# Varying a minibinder against a Gp49 family protein

The target is a Gp49 family protein from Pseudomonadota, or possibly one domain of it.

Target sequence: MDKQTKVTVERIDALRDQLEPHYFVLNTTTYCMLMLPNGFTVAEGMSACVDPANFNAELGEVYALQNAMTKAVNELWRMEGYRLAQELAPV

The site is mostly helical and mixes acidic side chains with hydrophobic ones. Facing it are helices 1, 3 and 4 of an 86-residue minibinder.

Starting design: SNKEILKEKFKKALKLVRKLERADEKEAEEIEKQIFKVFDEIIEIYGKMGKEKGVKILSEMAEKLRKNPDPLDMTVFVIFARRFLN

Computed backbone of the complex, before any changes:
Amino acid sequence: MDKQTKVTVERIDALRDQLEPHYFVLNTTTYCMLMLPNGFTVAEGMSACVDPANFNAELGEVYALQNAMTKAVNELWRMEGYRLAQELAPV
Amino acid sequence: SNKEILKEKFKKALKLVRKLERADEKEAEEIEKQIFKVFDEIIEIYGKMGKEKGVKILSEMAEKLRKNPDPLDMTVFVIFARRFLN
């Protein structure tokens, strides 16, 4: 296999598509952890419901996932950039 | 099986979303129509599987996306939809 010298959009897309959401709720705040299949946490997000009467567990998860996903793309680029840099020239 | 068909549709939807991310405005309308067709197919299959909560939430997400299409939120649709496989 050719030695890769830069992180590709295709690589980042492949990682993005493998992200697995894990949710938990504390009071009326929903949290989402986005993890790769090996268990590594890439990003986390949250969504707070101000009015308990309007709490919807599934919608809280959707909003928390949206929040986490916004962060995850940037984190993946940074982490893959670092991984490749170490492979090419360890420090 | 419905599960295997859904997995194939998830892959197709994500490929289309990546294509949308690179599309100009002329191409974007057609690609969006294809994405929503796949989203509707996913929802229909979950309906046949009796995934009532999934159908409700995914339908609301798709309706919101039709009003304000956004590739990040389309990705969220697909990733969230995978939870109803189990």

All structures and outcomes here come from computation, not measurement. Each step makes one mutation in the best design so far and is compared with that design.

## Step 1: R82Y

Binder R82, on helix 4, hydrogen-bonds to the backbone of target D17. What happens with tyrosine in its place?

Result: R82Y ranks far worse and is dropped. The complex cannot be modelled reliably, so the tyrosine's contacts are unknown. A stiff ring may be unable to reach the backbone as flexible arginine does.

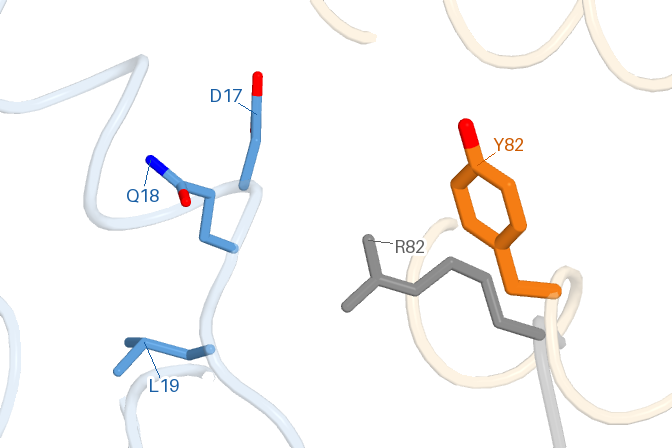
R82Y, with the old side chain in gray, the new one in orange, and target D17, Q18 and L19 in blue. Only one of the repeated predictions is pictured each time, with dashes for its possible hydrogen bonds; the description keeps to bonds found in a majority of the models.

## Step 2: F84Y

Binder F84, on helix 4, has no consistent contact with the target. What does adding a hydroxyl do?

Result: Predicted affinity is higher, and F84Y is carried forward. Y84 only grazes target E58. Elsewhere, binder T75 settles against target R16, while binder K53 loses its salt bridge to target E58. These shifts do not clearly explain the gain.

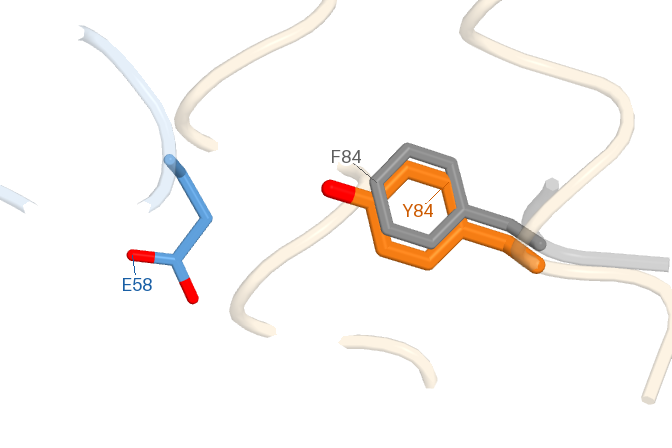
F84Y beside target E58.

## Step 3: I57H

On helix 3, binder I57 rests against target L59 and V62. How does histidine compare?

Result: This variant is expected to be a much weaker binder, so I57 stays. H57 touches and hydrogen-bonds to target E58 instead, and binder L14, T75 and I79 lose contact with target D17, R16 and M69, respectively. The polar bond probably cannot repay the lost hydrophobic packing.

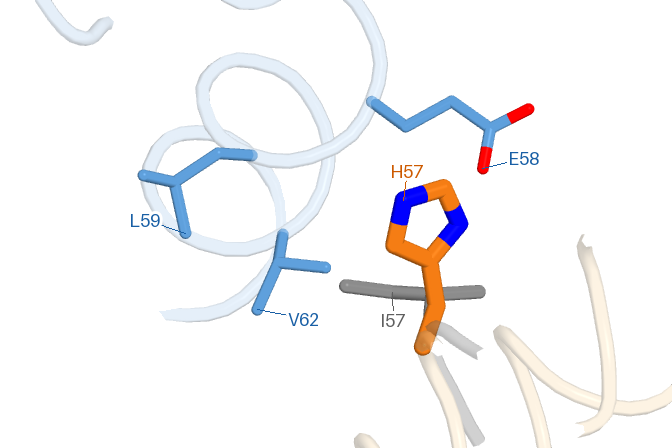
I57H with target E58, L59 and V62.

## Step 4: R83E

Binder R83, on helix 4, forms a salt bridge with target E61. What follows from reversing its charge?

Result: Predicted affinity is far lower, and R83 is kept. E83 merely brushes target P21, and binder F80 parts from target Y23. The likely cause is that attraction to target E61 gives way to repulsion.

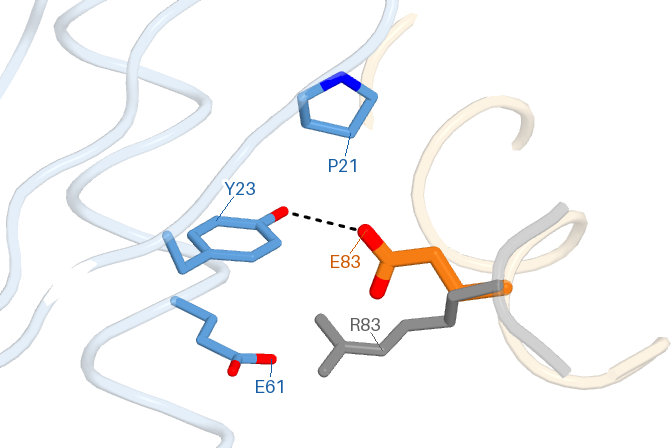
R83E near target P21, Y23 and E61.

## Step 5: K64V

Binder K64, on helix 3, hydrogen-bonds to target Y63. How does the design fare with valine?

Result: It ranks about the same, and the mutation is not adopted. V64 has no lasting target contact, and binder F80 loses touch with target Y23. The lysine's hydrogen bond seems to add little.

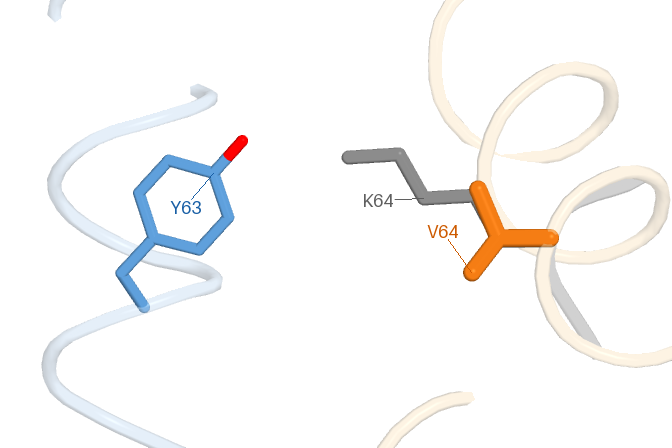
K64V beside target Y63.

## Step 6: D73T

Early in helix 4, binder D73 makes only glancing contact with target Q66. What does threonine do here?

Result: D73T ranks worse and is set aside. T73 gains a hydrogen bond to target Q66, while binder T75 leaves target R16. The new bond apparently counts for less than whatever aspartate supplies.

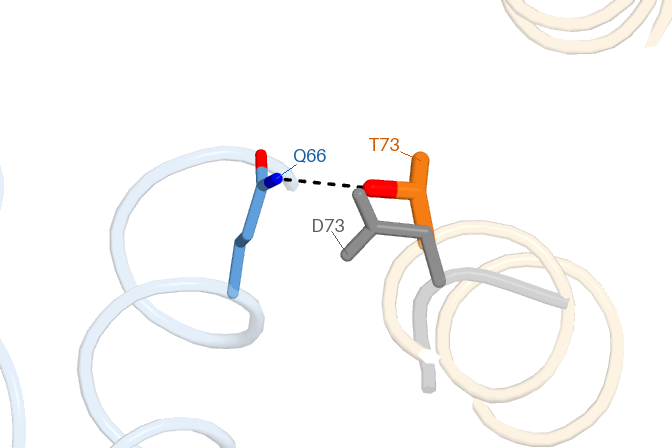
D73T with target Q66.

## Step 7: D73P

What if binder D73, with its faint contact to target Q66, becomes proline?

Result: Predicted affinity is lower, so D73 remains. P73 lies against target Q66 and binder R18 gains a salt bridge to target D13, but binder F80 loses target Y23. Both replacements engage Q66 more yet rank worse, so the local contacts offer no explanation. Aspartate's charge may help stabilize the start of the helix.

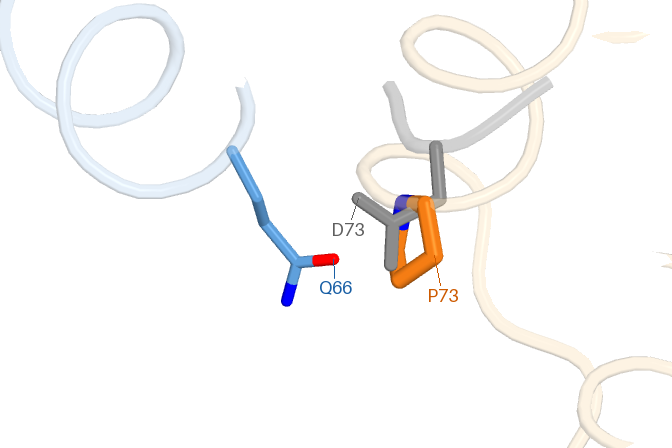
D73P with target Q66.

## Step 8: I79F

Binder I79, on helix 4, nestles among target P21, L65 and M69. How does phenylalanine fare there?

Result: The variant is expected to be a weaker binder and is not kept. F79 retains target M69 but trades P21 and L65 for D17 and L19. Its binder neighbours T75, F80 and R82 lose contacts too. The ring probably fits this patch less well and disturbs the helix's seating.

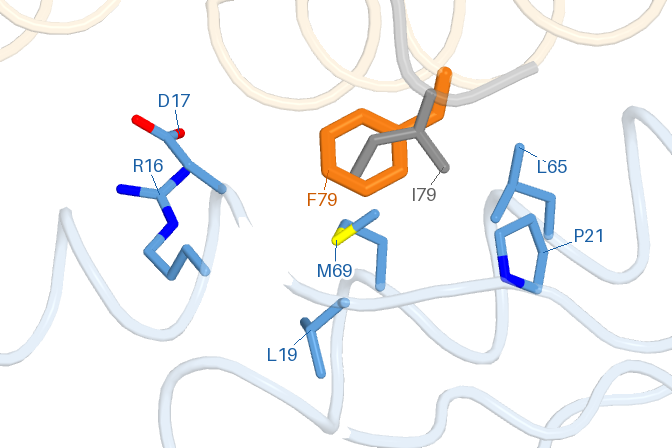
I79F among target D17, L19, P21, L65 and M69.

## Step 9: F80Y

Binder F80, on helix 4, lies against target Y23, E61, V62 and L65. What changes with tyrosine?

Result: F80Y ranks better and joins F84Y in the best design so far. Y80 keeps the ring's contacts and adds a hydrogen bond to target E61, and binder K53 regains its salt bridge to target E58. Tyrosine likely suits a hydrophobic patch with an acidic edge.

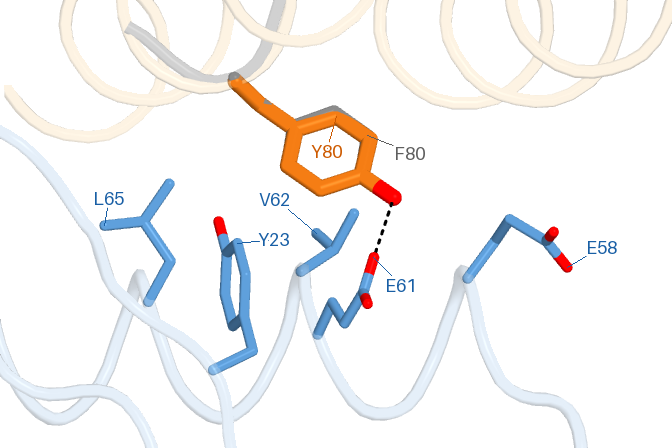
F80Y among target Y23, E58, E61, V62 and L65.

## Step 10: K56E

Binder K56, on helix 3, makes no regular contact with the target. What is the effect of a negative charge here?

Result: Predicted affinity is essentially unchanged, and K56 stays. Binder E56 has no stable partner on the target either. Binder K53 goes from a salt bridge to simple packing with target E58, whose backbone now hydrogen-bonds to binder Y80, and binder I57 loses target V62. These shifts may be minor or may cancel.

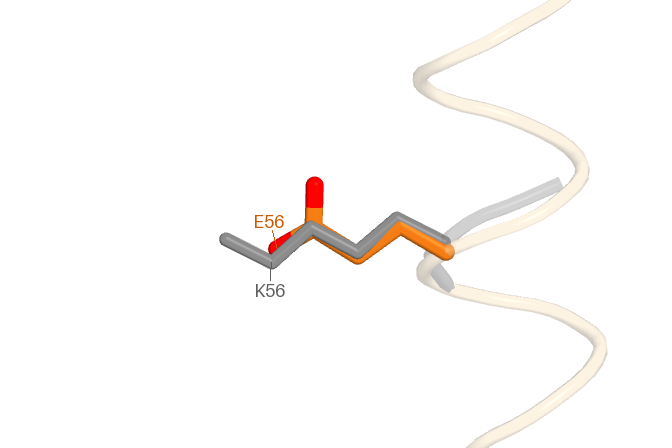
K56E, with no target residue near enough to draw.

## Step 11: Y80E

Binder Y80 contacts target Y23, E61, V62 and L65 and hydrogen-bonds to E61. How does glutamate compare?

Result: The design ranks far worse, so Y80 is retained. Of those partners, E80 keeps only V62, and packing shifts elsewhere in the interface. Removing the ring probably uncovers hydrophobic surface while putting a negative charge near target E61.

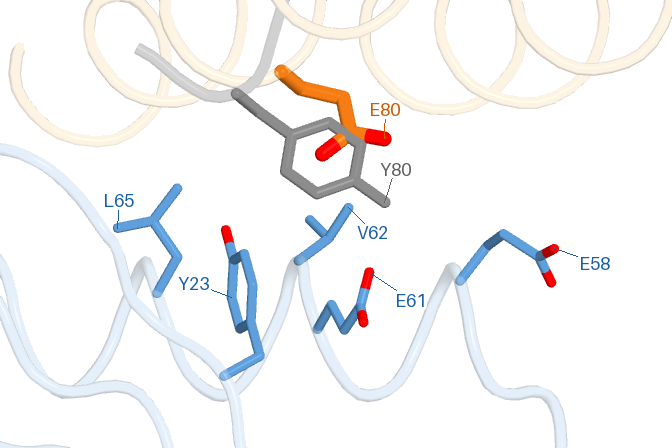
Y80E among target Y23, E58, E61, V62 and L65.

## Step 12: K53R

Binder K53, on helix 3, forms a salt bridge with target E58. What happens with arginine?

Result: K53R is expected to be a weaker binder and is dropped. The salt bridge survives, but binder I57 and T75 lose target V62 and R16, respectively. The bulkier group may nudge the binder, though the contacts do not settle the cause.

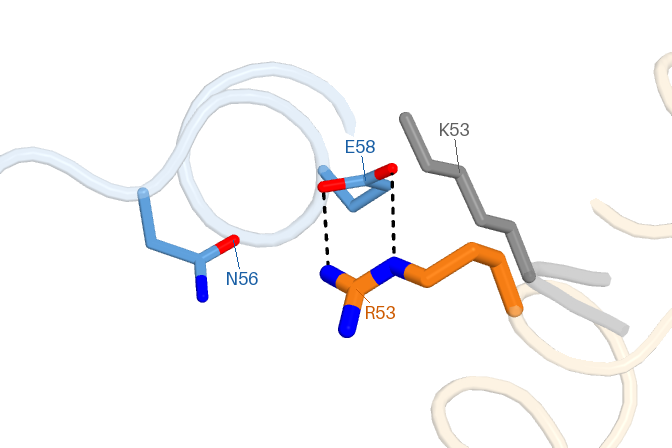
K53R near target N56 and E58.

## Step 13: K64I

What does isoleucine do in place of binder K64, the hydrogen-bond partner of target Y63?

Result: The ranking hardly moves, and K64 stays. I64 makes no persistent target contact, and the rest of the interface is unchanged. As with valine, the bond appears dispensable, perhaps because water can replace it.

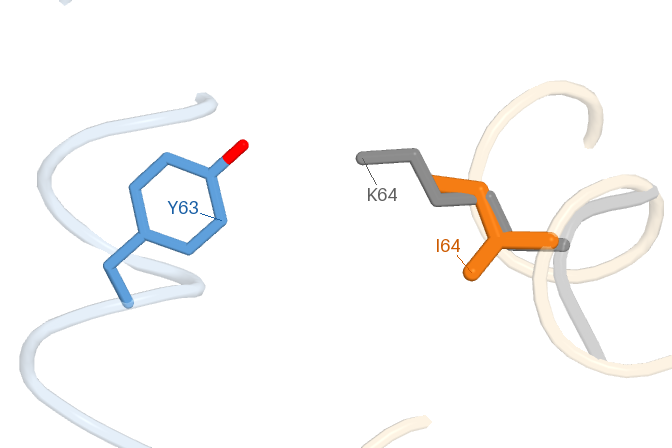
K64I beside target Y63.

## Step 14: L14T

On helix 1, binder L14 leans against target D17. How does threonine fare?

Result: Predicted affinity is about the same, and L14 is kept. T14 only skims target D17. Binder R18 replaces T75 against target R16, binder D73 gains a hydrogen bond to target Q66, and binder R82 loses its bond to target D17. Leucine against a charged residue probably contributes little.

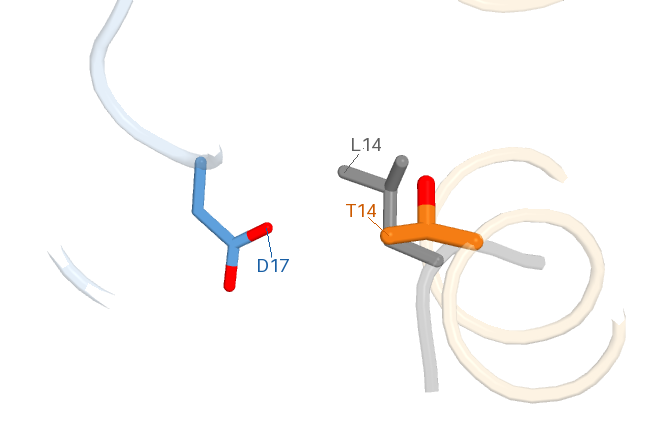
L14T beside target D17.

## Step 15: K53H

What if histidine replaces binder K53, which pairs with the charge of target E58?

Result: K53H ranks worse, leaving K53 in place. Shorter and mostly uncharged, H53 hardly reaches target E58. Binder Y80 bonds to that residue's backbone, and binder I57 loses target V62. Lysine may offer the best mix of reach and charge, but similar shifts cost nothing evident with K56E, so the explanation is incomplete.

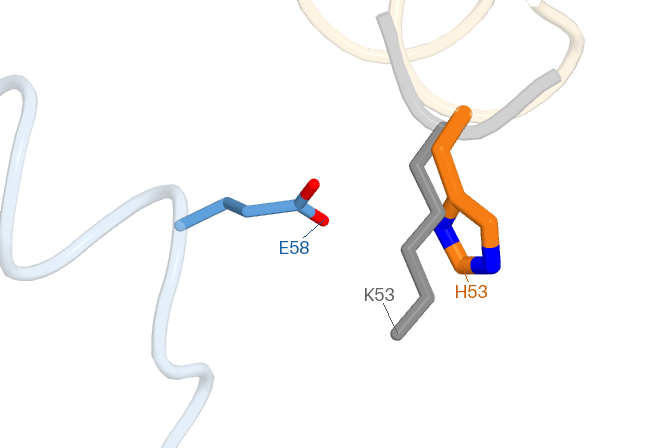
K53H beside target E58.

## Step 16: K64M

Binder K64 hydrogen-bonds to target Y63. How does methionine, similar in length but uncharged, compare?

Result: It is expected to bind about as strongly and is not adopted. M64 just brushes target Y63. Together with valine and isoleucine, this suggests a tolerant position.

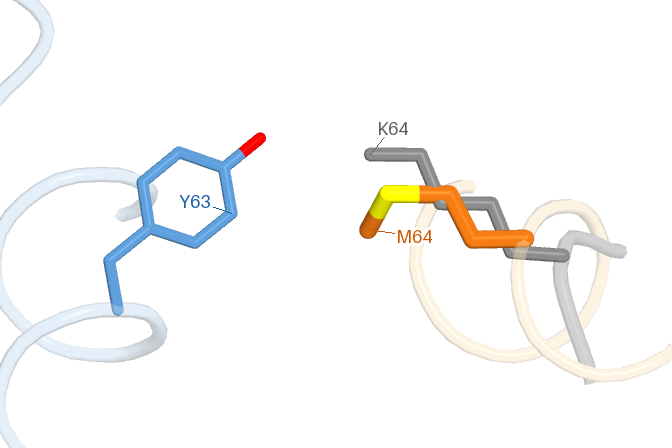
K64M beside target Y63.

## Step 17: I79Q

Binder I79 sits against target P21, L65 and M69. What is the effect of glutamine?

Result: Predicted affinity is far lower, so I79 stays. Q79 keeps only target L65. Binder K64, T75 and R82 lose contacts, while D73 and R83 gain some. A polar amide is probably a poor match for this hydrophobic patch, more so than phenylalanine's ring.

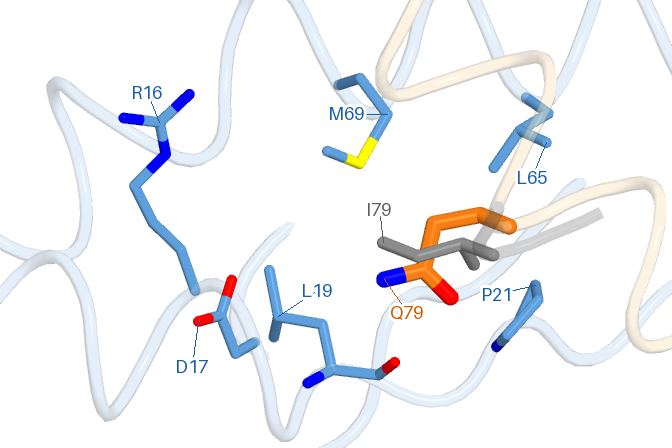
I79Q among target D17, L19, P21, L65 and M69.

## Step 18: I57K

In the best design so far, binder I57 touches target E58, L59 and V62. What does lysine do here?

Result: I57K ranks far worse and is discarded. K57 touches only target E58, without a salt bridge, and binder K53 loses its own bridge to that residue. As with histidine, giving up target L59 and V62 is the likely cost.

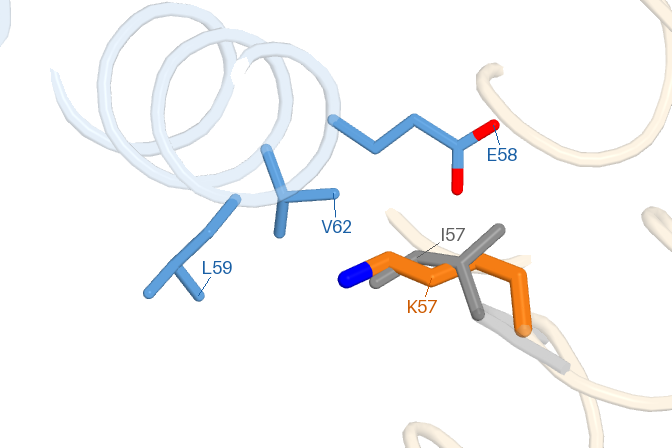
I57K with target E58, L59 and V62.

## Step 19: Y80I

Binder Y80 spans target Y23, E61, V62 and L65, with a hydrogen bond to E61. What happens with isoleucine?

Result: This variant is expected to be a much weaker binder, and Y80 remains. I80 holds target V62 and L65 but loses Y23 and E61. Hydrophobicity alone seems insufficient without the ring's reach.

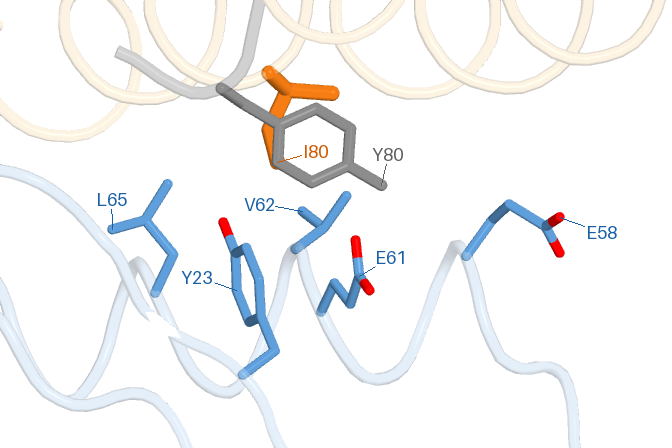
Y80I among target Y23, E58, E61, V62 and L65.

## The best design and what the target wants

The best design overall is F80Y+F84Y. It ranks far better than the start, and its interface is predicted with confidence.

Final sequence: SNKEILKEKFKKALKLVRKLERADEKEAEEIEKQIFKVFDEIIEIYGKMGKEKGVKILSEMAEKLRKNPDPLDMTVFVIYARRYLN

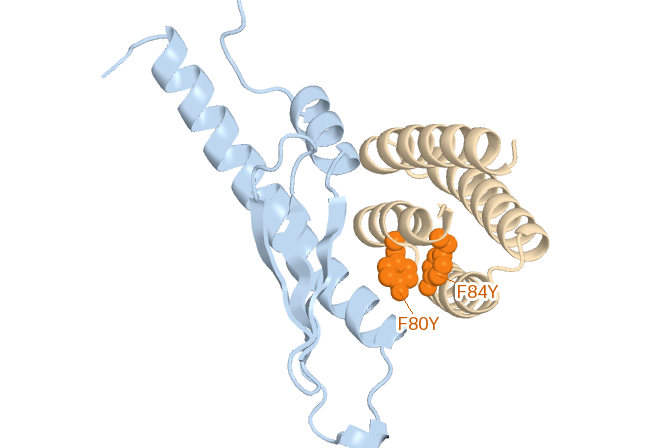
The final complex, with the target in pale blue, the binder in pale orange and the side chains of F80Y+F84Y as orange spheres.

The predictions favor a hydrophobic centre carried by binder positions 57, 79 and 80. Isoleucine does best of those tried at 57, against target L59 and V62, and at 79, against target P21, L65 and M69. Position 80 favors an aromatic ring, especially tyrosine, which also bonds to target E61. Binder M61, L72 and V76 extend this surface but are untested.

Around that centre, the predictions favor binder R82 by the backbone of target D17, binder R83 opposite target E61, and binder K53 opposite target E58. Binder D73 and Y84 are preferred for less clear reasons, while positions 14, 56 and 64 tolerate the mutations tried.

The predictions argue against polar or charged replacements for the central hydrophobic side chains, a bulky ring at binder position 79, tyrosine at 82, and acidic residues facing target E61. They favor a new hydrogen bond where it preserves the existing packing.